The target is a domain of human cell migration-inducing and hyaluronan-binding protein (CEMIP): NDFAYIEVDGKKYPSSEDGIQVVVIDGNQGRVVSHTSFRNSILQGIPWQLFNYVATIPDNSIVLMASKGRYVSRGPWTRVLEKLGADRGLKLKEQMAFVGFKGSFRPIWVTLDTEDHKAKIFQVVPIPVVKKKKL

The starting binder is a nanobody, numbered sequentially along its chain: QVQLVESGGGLVQPGGSLRLSCAASGFTFSDYDMTWVRQAPGKGPEWIAYIYDSGDTMRDDSTKGRFTISRDNAKNTLYLQMTSLKPEDTALYYCARGLSEWSPFDYRGPGTQVTVSS

Predicted starting complex, target first:
Amino acid sequence: NDFAYIEVDGKKYPSSEDGIQVVVIDGNQGRVVSHTSFRNSILQGIPWQLFNYVATIPDNSIVLMASKGRYVSRGPWTRVLEKLGADRGLKLKEQMAFVGFKGSFRPIWVTLDTEDHKAKIFQVVPIPVVKKKKL
Amino acid sequence: QVQLVESGGGLVQPGGSLRLSCAASGFTFSDYDMTWVRQAPGKGPEWIAYIYDSGDTMRDDSTKGRFTISRDNAKNTLYLQMTSLKPEDTALYYCARGLSEWSPFDYRGPGTQVTVSS
Repeated sequence: NDFAYIEVDGKKYPSSEDGIQVVVIDGNQGRVVSHTSFRNSILQGIPWQLFNYVATIPDNSIVLMASKGRYVSRGPWTRVLEKLGADRGLKLKEQMAFVGFKGSFRPIWVTLDTEDHKAKIFQVVPIPVVKKKKL
Repeated sequence: QVQLVESGGGLVQPGGSLRLSCAASGFTFSDYDMTWVRQAPGKGPEWIAYIYDSGDTMRDDSTKGRFTISRDNAKNTLYLQMTSLKPEDTALYYCARGLSEWSPFDYRGPGTQVTVSS
């Protein structure tokens, strides 16, 4: 809703921008390697920045996403979720939280929570423990 | 070589209808998602509608269902049916080949102009 953050092993990654925040974790070592935010205006238009960013993520990476404020729940940017393991054709509500994976397989821990008011995931991932909290 | 050519634009009165077409060649059309984008003078590009290779669609709610995307894979053609046109719909409309693995659009056509004016 009014605030959002991603937390990994006790460290919080807050966002000041409405839209989608993304945290990338190296799946081999469990270390956070980047934290990036994508504003609603990017997601409503042509989401080149988001797709290009995800394209540069190495295989075997854990990708965390969380919405902040109102975001575009539809549009081509949501194809990113499918490429990170979400089911095709998902209908997103006003808020989302996502734990995904970039790689050749789909781990069982890939999770999407989408709700009108608050979406939240708490997850332990088998290679270093990955802990995530969103609105 | 990949080629997309839009047609069907023109001048139309408010409340009118147009059907835009996009003829595709140089690739296996049925393997790709497709999309329509418009750009009005002085504005950035605006996504309108998206169609998966399966035929499933996504539309921007801002058009309130006035625009419908469809495809005919046998004819290698993408369509945009526009109804209840308003002056704010005036723009250059172009089609684009949808997502490659990691890009939202990798090819687009030159566009067809739609002008809604009394």

All structures and outcomes described here come from computational predictions of the binding interface, not from measurements.

## Mutant 1: Tyr50Val

The change Tyr50Val, in the binder's CDR2, leaves the modelled interaction as poor as before, and the starting design is retained. Neither sequence can be placed on the target with confidence, so there are no contacts to compare. Trading this aromatic ring for a small branched side chain is not enough to establish a binding mode.

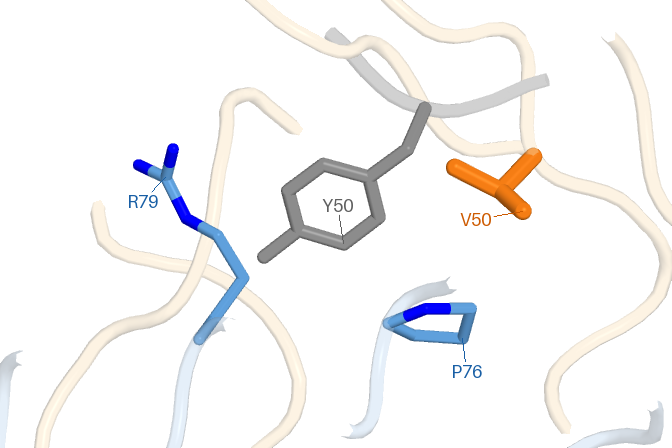
Tyr50Val beside target Pro76 and Arg79, with the old side chain in gray, the new one in orange and target residues in blue. Dashes in these pictures mark polar contacts in a single prediction; a bond that most other predictions lack is treated as absent in the text.

## Mutant 2: Leu99Phe

Leu99Phe, in CDR3, produces a large predicted gain, and this mutant becomes the best design so far. The nanobody now adopts a defined position, with Phe99 resting against target Phe51, Arg79 and Lys83, all in helices. The broad, flat ring probably suits this site better than leucine because it can meet both another aromatic ring and the long hydrocarbon stems of the basic side chains.

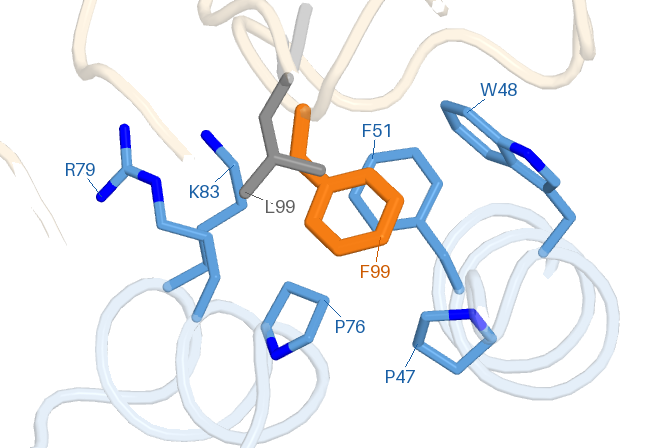
Leu99Phe among target Pro47, Trp48, Phe51, Pro76, Arg79 and Lys83.

## Mutant 3: Pro104Leu

With Pro104Leu, further along CDR3, the modelled interaction gets weaker, and the change is dropped. Pro104 takes part in a backbone hydrogen bond with target Asn52, whereas leucine only lies against that residue. A hydrophobic side chain seems a poor exchange for this polar contact.

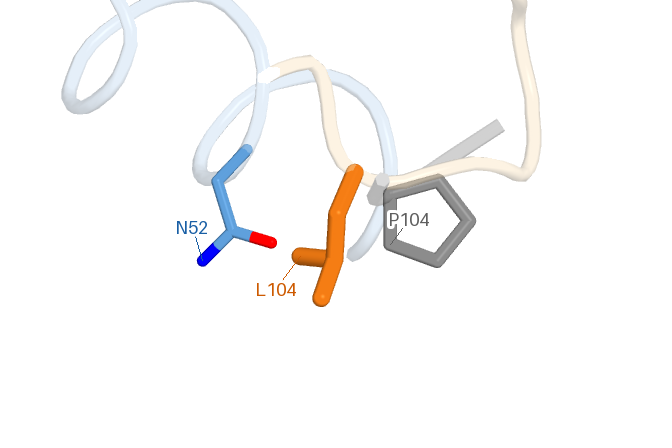
Pro104Leu next to target Asn52.

## Mutant 4: Phe105Trp/Tyr107Ser

The CDR3 pair Phe105Trp/Tyr107Ser causes a large predicted loss and is discarded. Beforehand, Phe105 only grazes target Trp48 and Asn52, and Tyr107 has no consistent partner; afterwards, the nanobody cannot be placed reliably at all. Such light contacts do not explain so large an effect. Extra bulk at 105 or the missing ring at 107 may disturb the loop, but the two cannot be separated.

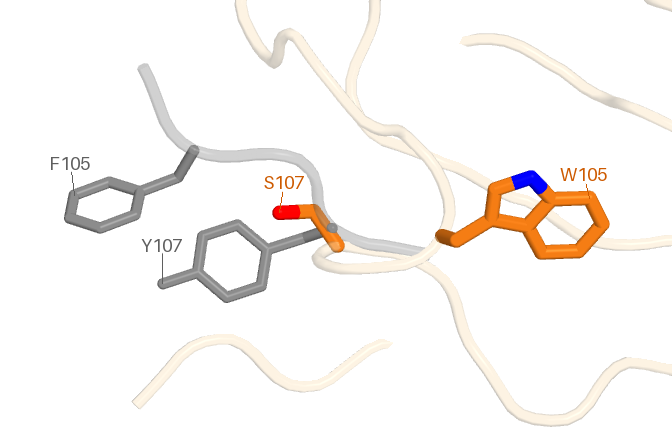
Phe105Trp/Tyr107Ser, with the old binder superimposed on the new pose and no target residue near enough to draw.

## Mutant 5: Tyr32His/Pro104Tyr

Combining changes in CDR1 and CDR3, Tyr32His/Pro104Tyr probably weakens the modelled interaction and is not kept. Position 32 makes no lasting contact with either side chain. Tyr104 preserves the backbone hydrogen bond to target Asn52 and also packs against it, so the contacts offer no clear reason for a loss.

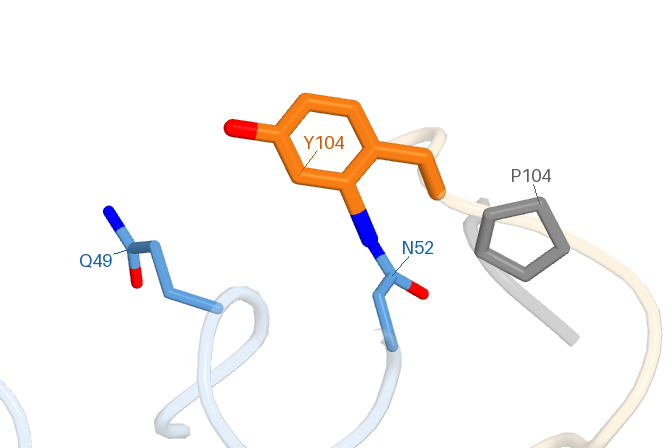
Pro104Tyr near target Gln49 and Asn52, with the old binder superimposed on the new pose.

## Mutant 6: Tyr32His/Phe99Trp

Tyr32His/Phe99Trp leaves the modelled interaction essentially unchanged, so the Leu99Phe mutant remains the best design so far. The larger indole of Trp99 keeps target Phe51, Arg79 and Lys83 as partners and extends to Val54 and Ala55, while His32 stays out of steady contact. Elsewhere, binder Arg59 and Arg97 gain backbone hydrogen bonds to target Arg74 and Trp48, respectively, and binder Asp61 meets Arg74. A wider set of contacts evidently need not bring a predicted gain.

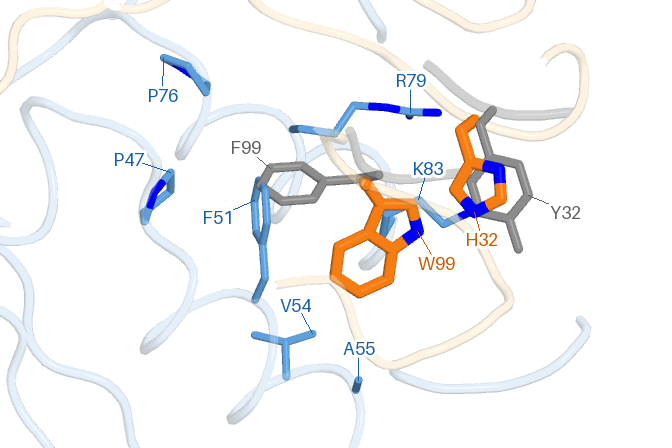
Tyr32His/Phe99Trp, shown with target residues including Phe51, Val54, Ala55, Arg79 and Lys83.

## Mutant 7: Phe99Trp/Trp102Lys/Tyr107Val

The CDR3 changes Phe99Trp/Trp102Lys/Tyr107Val make the modelled interaction stronger, and all three are carried forward. Trp99 again adds target Val54 and Ala55 to the partners of phenylalanine. Binder position 102 has no steady contact before or after, and Val107 just brushes target Trp48. Binder Arg97 gains its backbone hydrogen bond to Trp48, while binder Tyr50 loses contact with target Arg79.

Trp99 makes the same contacts in mutant 6 without benefit, which suggests that the changes at 102 or 107 contribute, perhaps through the shape of the loop. No mutant tests any of the three alone.

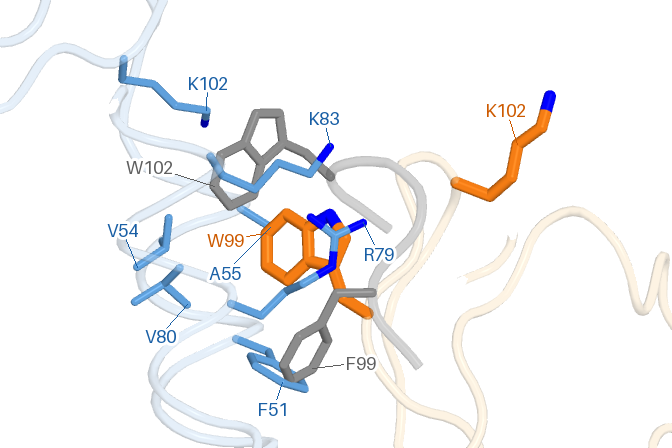
The binder changes Phe99Trp/Trp102Lys, shown with target Phe51, Val54, Ala55, Arg79, Val80, Lys83 and the target's own Lys102.

## Mutant 8: Pro104Tyr

Made alone on this new background, Pro104Tyr has little predicted effect and is not adopted. Proline is only in marginal contact with target Asn52 and Ala55, whereas tyrosine lies along Asn52, Ala55 and Thr56 and forms a backbone hydrogen bond with Asn52.

The rest of the interface shifts as well. Binder Pro45, Trp47 and Tyr50 pick up target Gly45, Arg74 and Arg79, respectively. In exchange, binder Thr35 and Ala96 part from target Ile46 and Trp48, and the salt bridge from binder Asp61 to target Arg74 disappears. These gains and losses plausibly cancel.

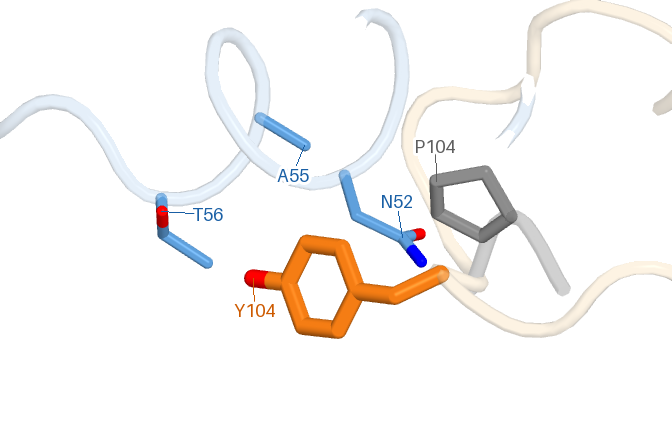
Pro104Tyr alongside target Asn52, Ala55 and Thr56.

## Mutant 9: Tyr32His/Pro104Tyr

When Tyr32His/Pro104Tyr is applied to mutant 7, the modelled interaction stays about level, and neither change is retained. Tyr104 settles against target Asn52 and Ala55, this time without the hydrogen bond, and His32 still has no regular partner. Binder Tyr50 regains target Arg79, but the salt bridge between binder Asp61 and target Arg74 is again lost, which may offset the added packing.

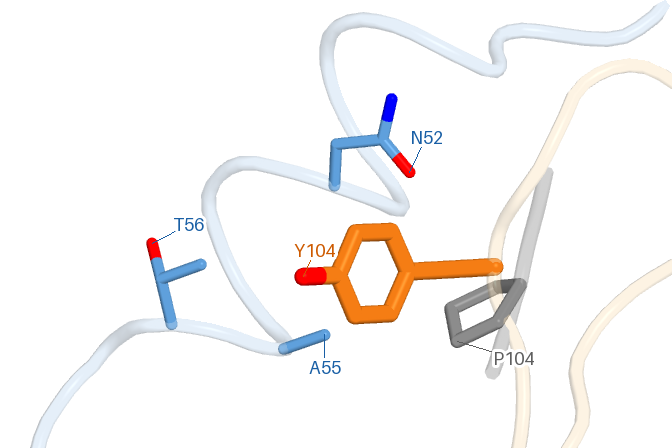
Pro104Tyr in the double mutant, with target Asn52, Ala55 and Thr56.

## Mutant 10: Tyr32His/Pro104Tyr/Phe105His

Tyr32His/Pro104Tyr/Phe105His gives a predicted gain and becomes the best design so far. Tyr104 now leans on target Trp48 and has the backbone hydrogen bond to Asn52. Phe105 had been at the edge of contact with Trp48, whereas neither new histidine engages the target consistently. Binder Ala96 and Arg97 also give up their contacts with Trp48.

This mutant differs from mutant 9 only by Phe105His, so that change makes the difference in this background. Its effect is probably indirect: a smaller, more polar ring at 105 may let Tyr104 reach the aromatic surface of target Trp48.

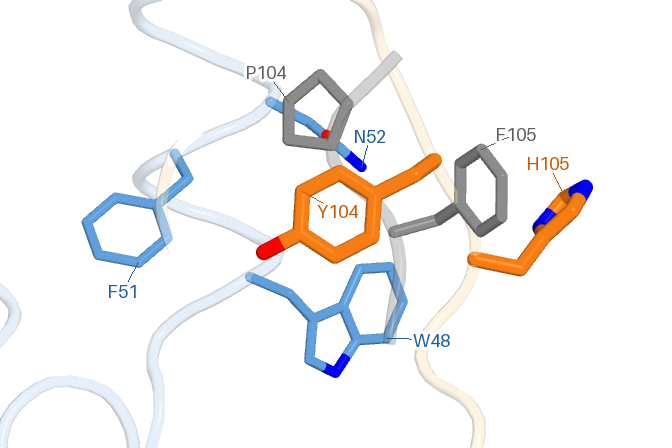
Pro104Tyr/Phe105His near target Trp48, Phe51 and Asn52, with the old binder superimposed on the new pose.

## Mutant 11: Thr35Met/His105Arg/Val107Tyr

After Thr35Met/His105Arg/Val107Tyr, the modelled interaction is weaker, and the set is rejected. In CDR1, Met35 keeps threonine's contact with target Ile46 and stretches to Pro76, while binder Ala96 and Arg108 also come against Ile46. Positions 105 and 107 remain without stable partners. The added contacts do not account for the loss, which could stem from any of the three changes.

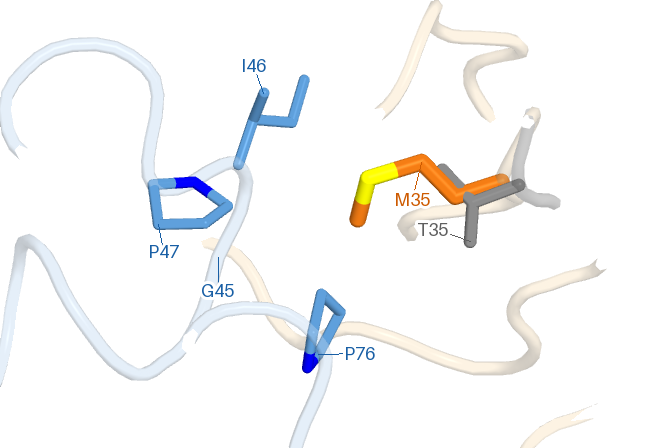
Thr35Met among target Gly45, Ile46, Pro47 and Pro76.

## Mutant 12: Thr35Ile/Tyr104Trp/Val107Tyr

Thr35Ile/Tyr104Trp/Val107Tyr brings a predicted loss, leaving mutant 10 in place. Residue 35 switches from target Ile46 to Pro76. Trp104 touches target Asn52 but lacks both tyrosine's hydrogen bond there and its packing against Trp48. That target tryptophan instead receives a backbone hydrogen bond from binder Arg97, packing from Arg108 and a glancing contact from Tyr107. These may be poor substitutes for the Tyr104 arrangement, although no single change can be blamed.

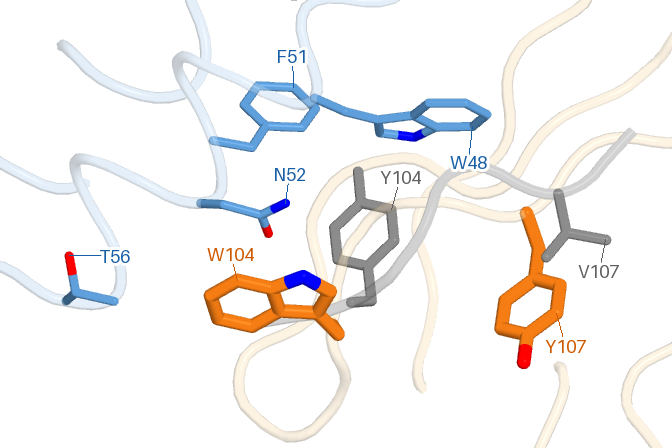
Tyr104Trp/Val107Tyr with target Trp48, Phe51, Asn52 and Thr56.

## Mutant 13: Arg59Glu/Val107Tyr

For Arg59Glu/Val107Tyr, the prediction is a probable loss, and the pair is set aside. Neither the reversed charge in CDR2 nor the restored tyrosine contacts the target steadily, nor did the residues they replace. The only new contact, between binder Met58 and target Gly75, leaves the result unexplained. Val107Tyr is shared with mutants 11 and 12, which hints that valine is preferable here without proving it.

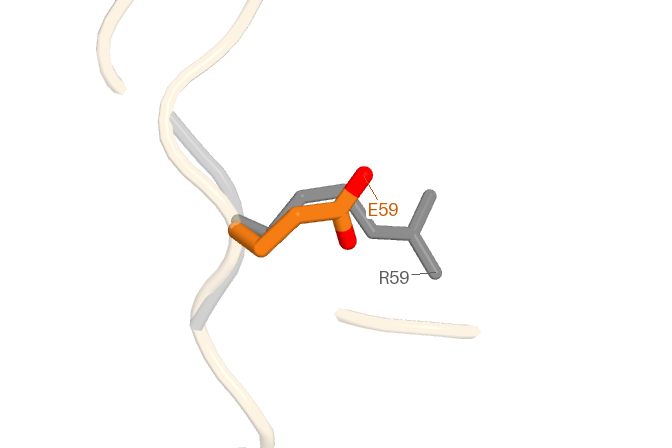
Arg59Glu, with no target residue near enough to draw.

## Mutant 14: Asp33Glu/Tyr52Glu/Tyr104Val

With a change in each CDR, Asp33Glu/Tyr52Glu/Tyr104Val makes the modelled interaction far weaker and is not kept. Glu33 retains the salt bridge to target Arg79 and adds Lys83. Binder Tyr52 had packed against target Arg79, Glu82 and Arg88 and hydrogen-bonded to Glu82. Its glutamate replacement pairs with both arginines but brings a negative charge close to Glu82.

Val104 merely touches target Asn52, losing the hydrogen bond and the contact with Trp48. Binder Met58, Asp60 and Trp99 also lose target Pro76, Arg74 and Arg79, respectively, although binder Pro45, Ala96 and Arg97 gain contacts with target Gly45, Ile46 and Trp48. Charge repulsion and the removal of aromatic packing together may outweigh the new salt bridges.

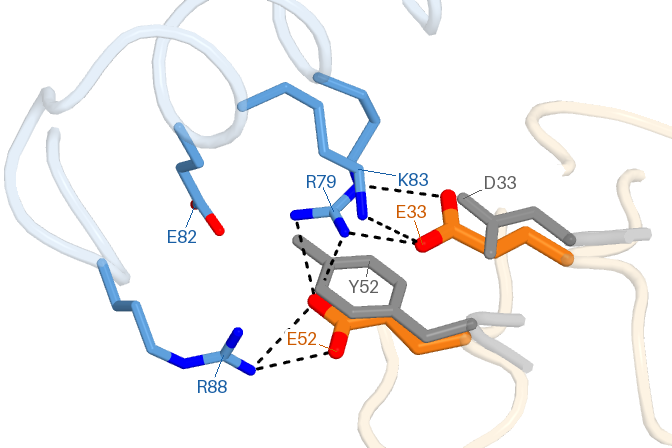
Asp33Glu/Tyr52Glu facing target Arg79, Glu82, Lys83 and Arg88.

## The resulting design and the target's preferences

The best design overall is mutant 10: QVQLVESGGGLVQPGGSLRLSCAASGFTFSDHDMTWVRQAPGKGPEWIAYIYDSGDTMRDDSTKGRFTISRDNAKNTLYLQMTSLKPEDTALYYCARGWSEKSYHDVRGPGTQVTVSS

It carries Tyr32His/Leu99Trp/Trp102Lys/Pro104Tyr/Phe105His/Tyr107Val. Its modelled interaction is far stronger than that of the starting design, though the interface is predicted with only moderate confidence.

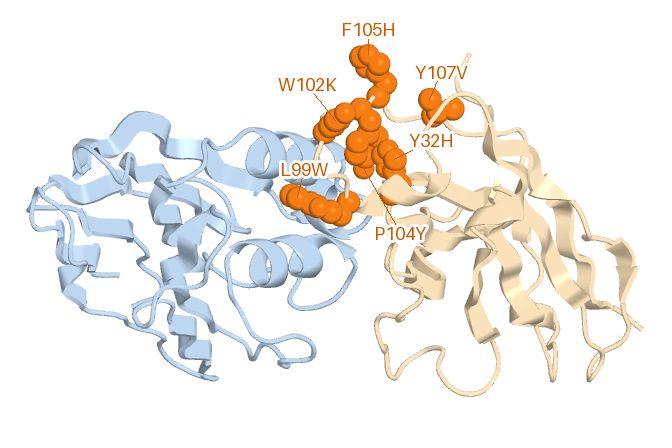
The final complex, with the target in pale blue, the binder in pale orange and side chains that differ from the start as orange spheres.

Above all, the predictions favor a large aromatic side chain at binder position 99. Phenylalanine is enough to establish a binding mode, and tryptophan in the final design spans target Phe51, Val54, Ala55, Arg79, Val80 and Lys83. Tyrosine at 104, against target Trp48 and Asn52, is favored when histidine accompanies it at 105, with binder Ser103 and Asp106 covering the same patch.

Around this core, the modelled interface meets the target's basic residues with acids: binder Asp33 pairs with Arg79, Asp56 with Arg88, Asp60 with Arg74 and Glu101 with Lys83. Neutral, aromatic Tyr52 of the binder appears to suit the mixed charges around target Glu82. Binder Thr35 and Val37 cover target Ile46, while Trp47, Tyr50 and Met58 surround target Pro76. These supporting roles rest mainly on the modelled contacts, not on isolated changes.

The predictions disfavor leucine in place of proline at 104. On the less direct evidence of combined changes, they also argue against valine or tryptophan at 104, glutamate at 52, larger hydrophobic residues at 35, tryptophan or arginine at 105, and serine or a return to tyrosine at 107.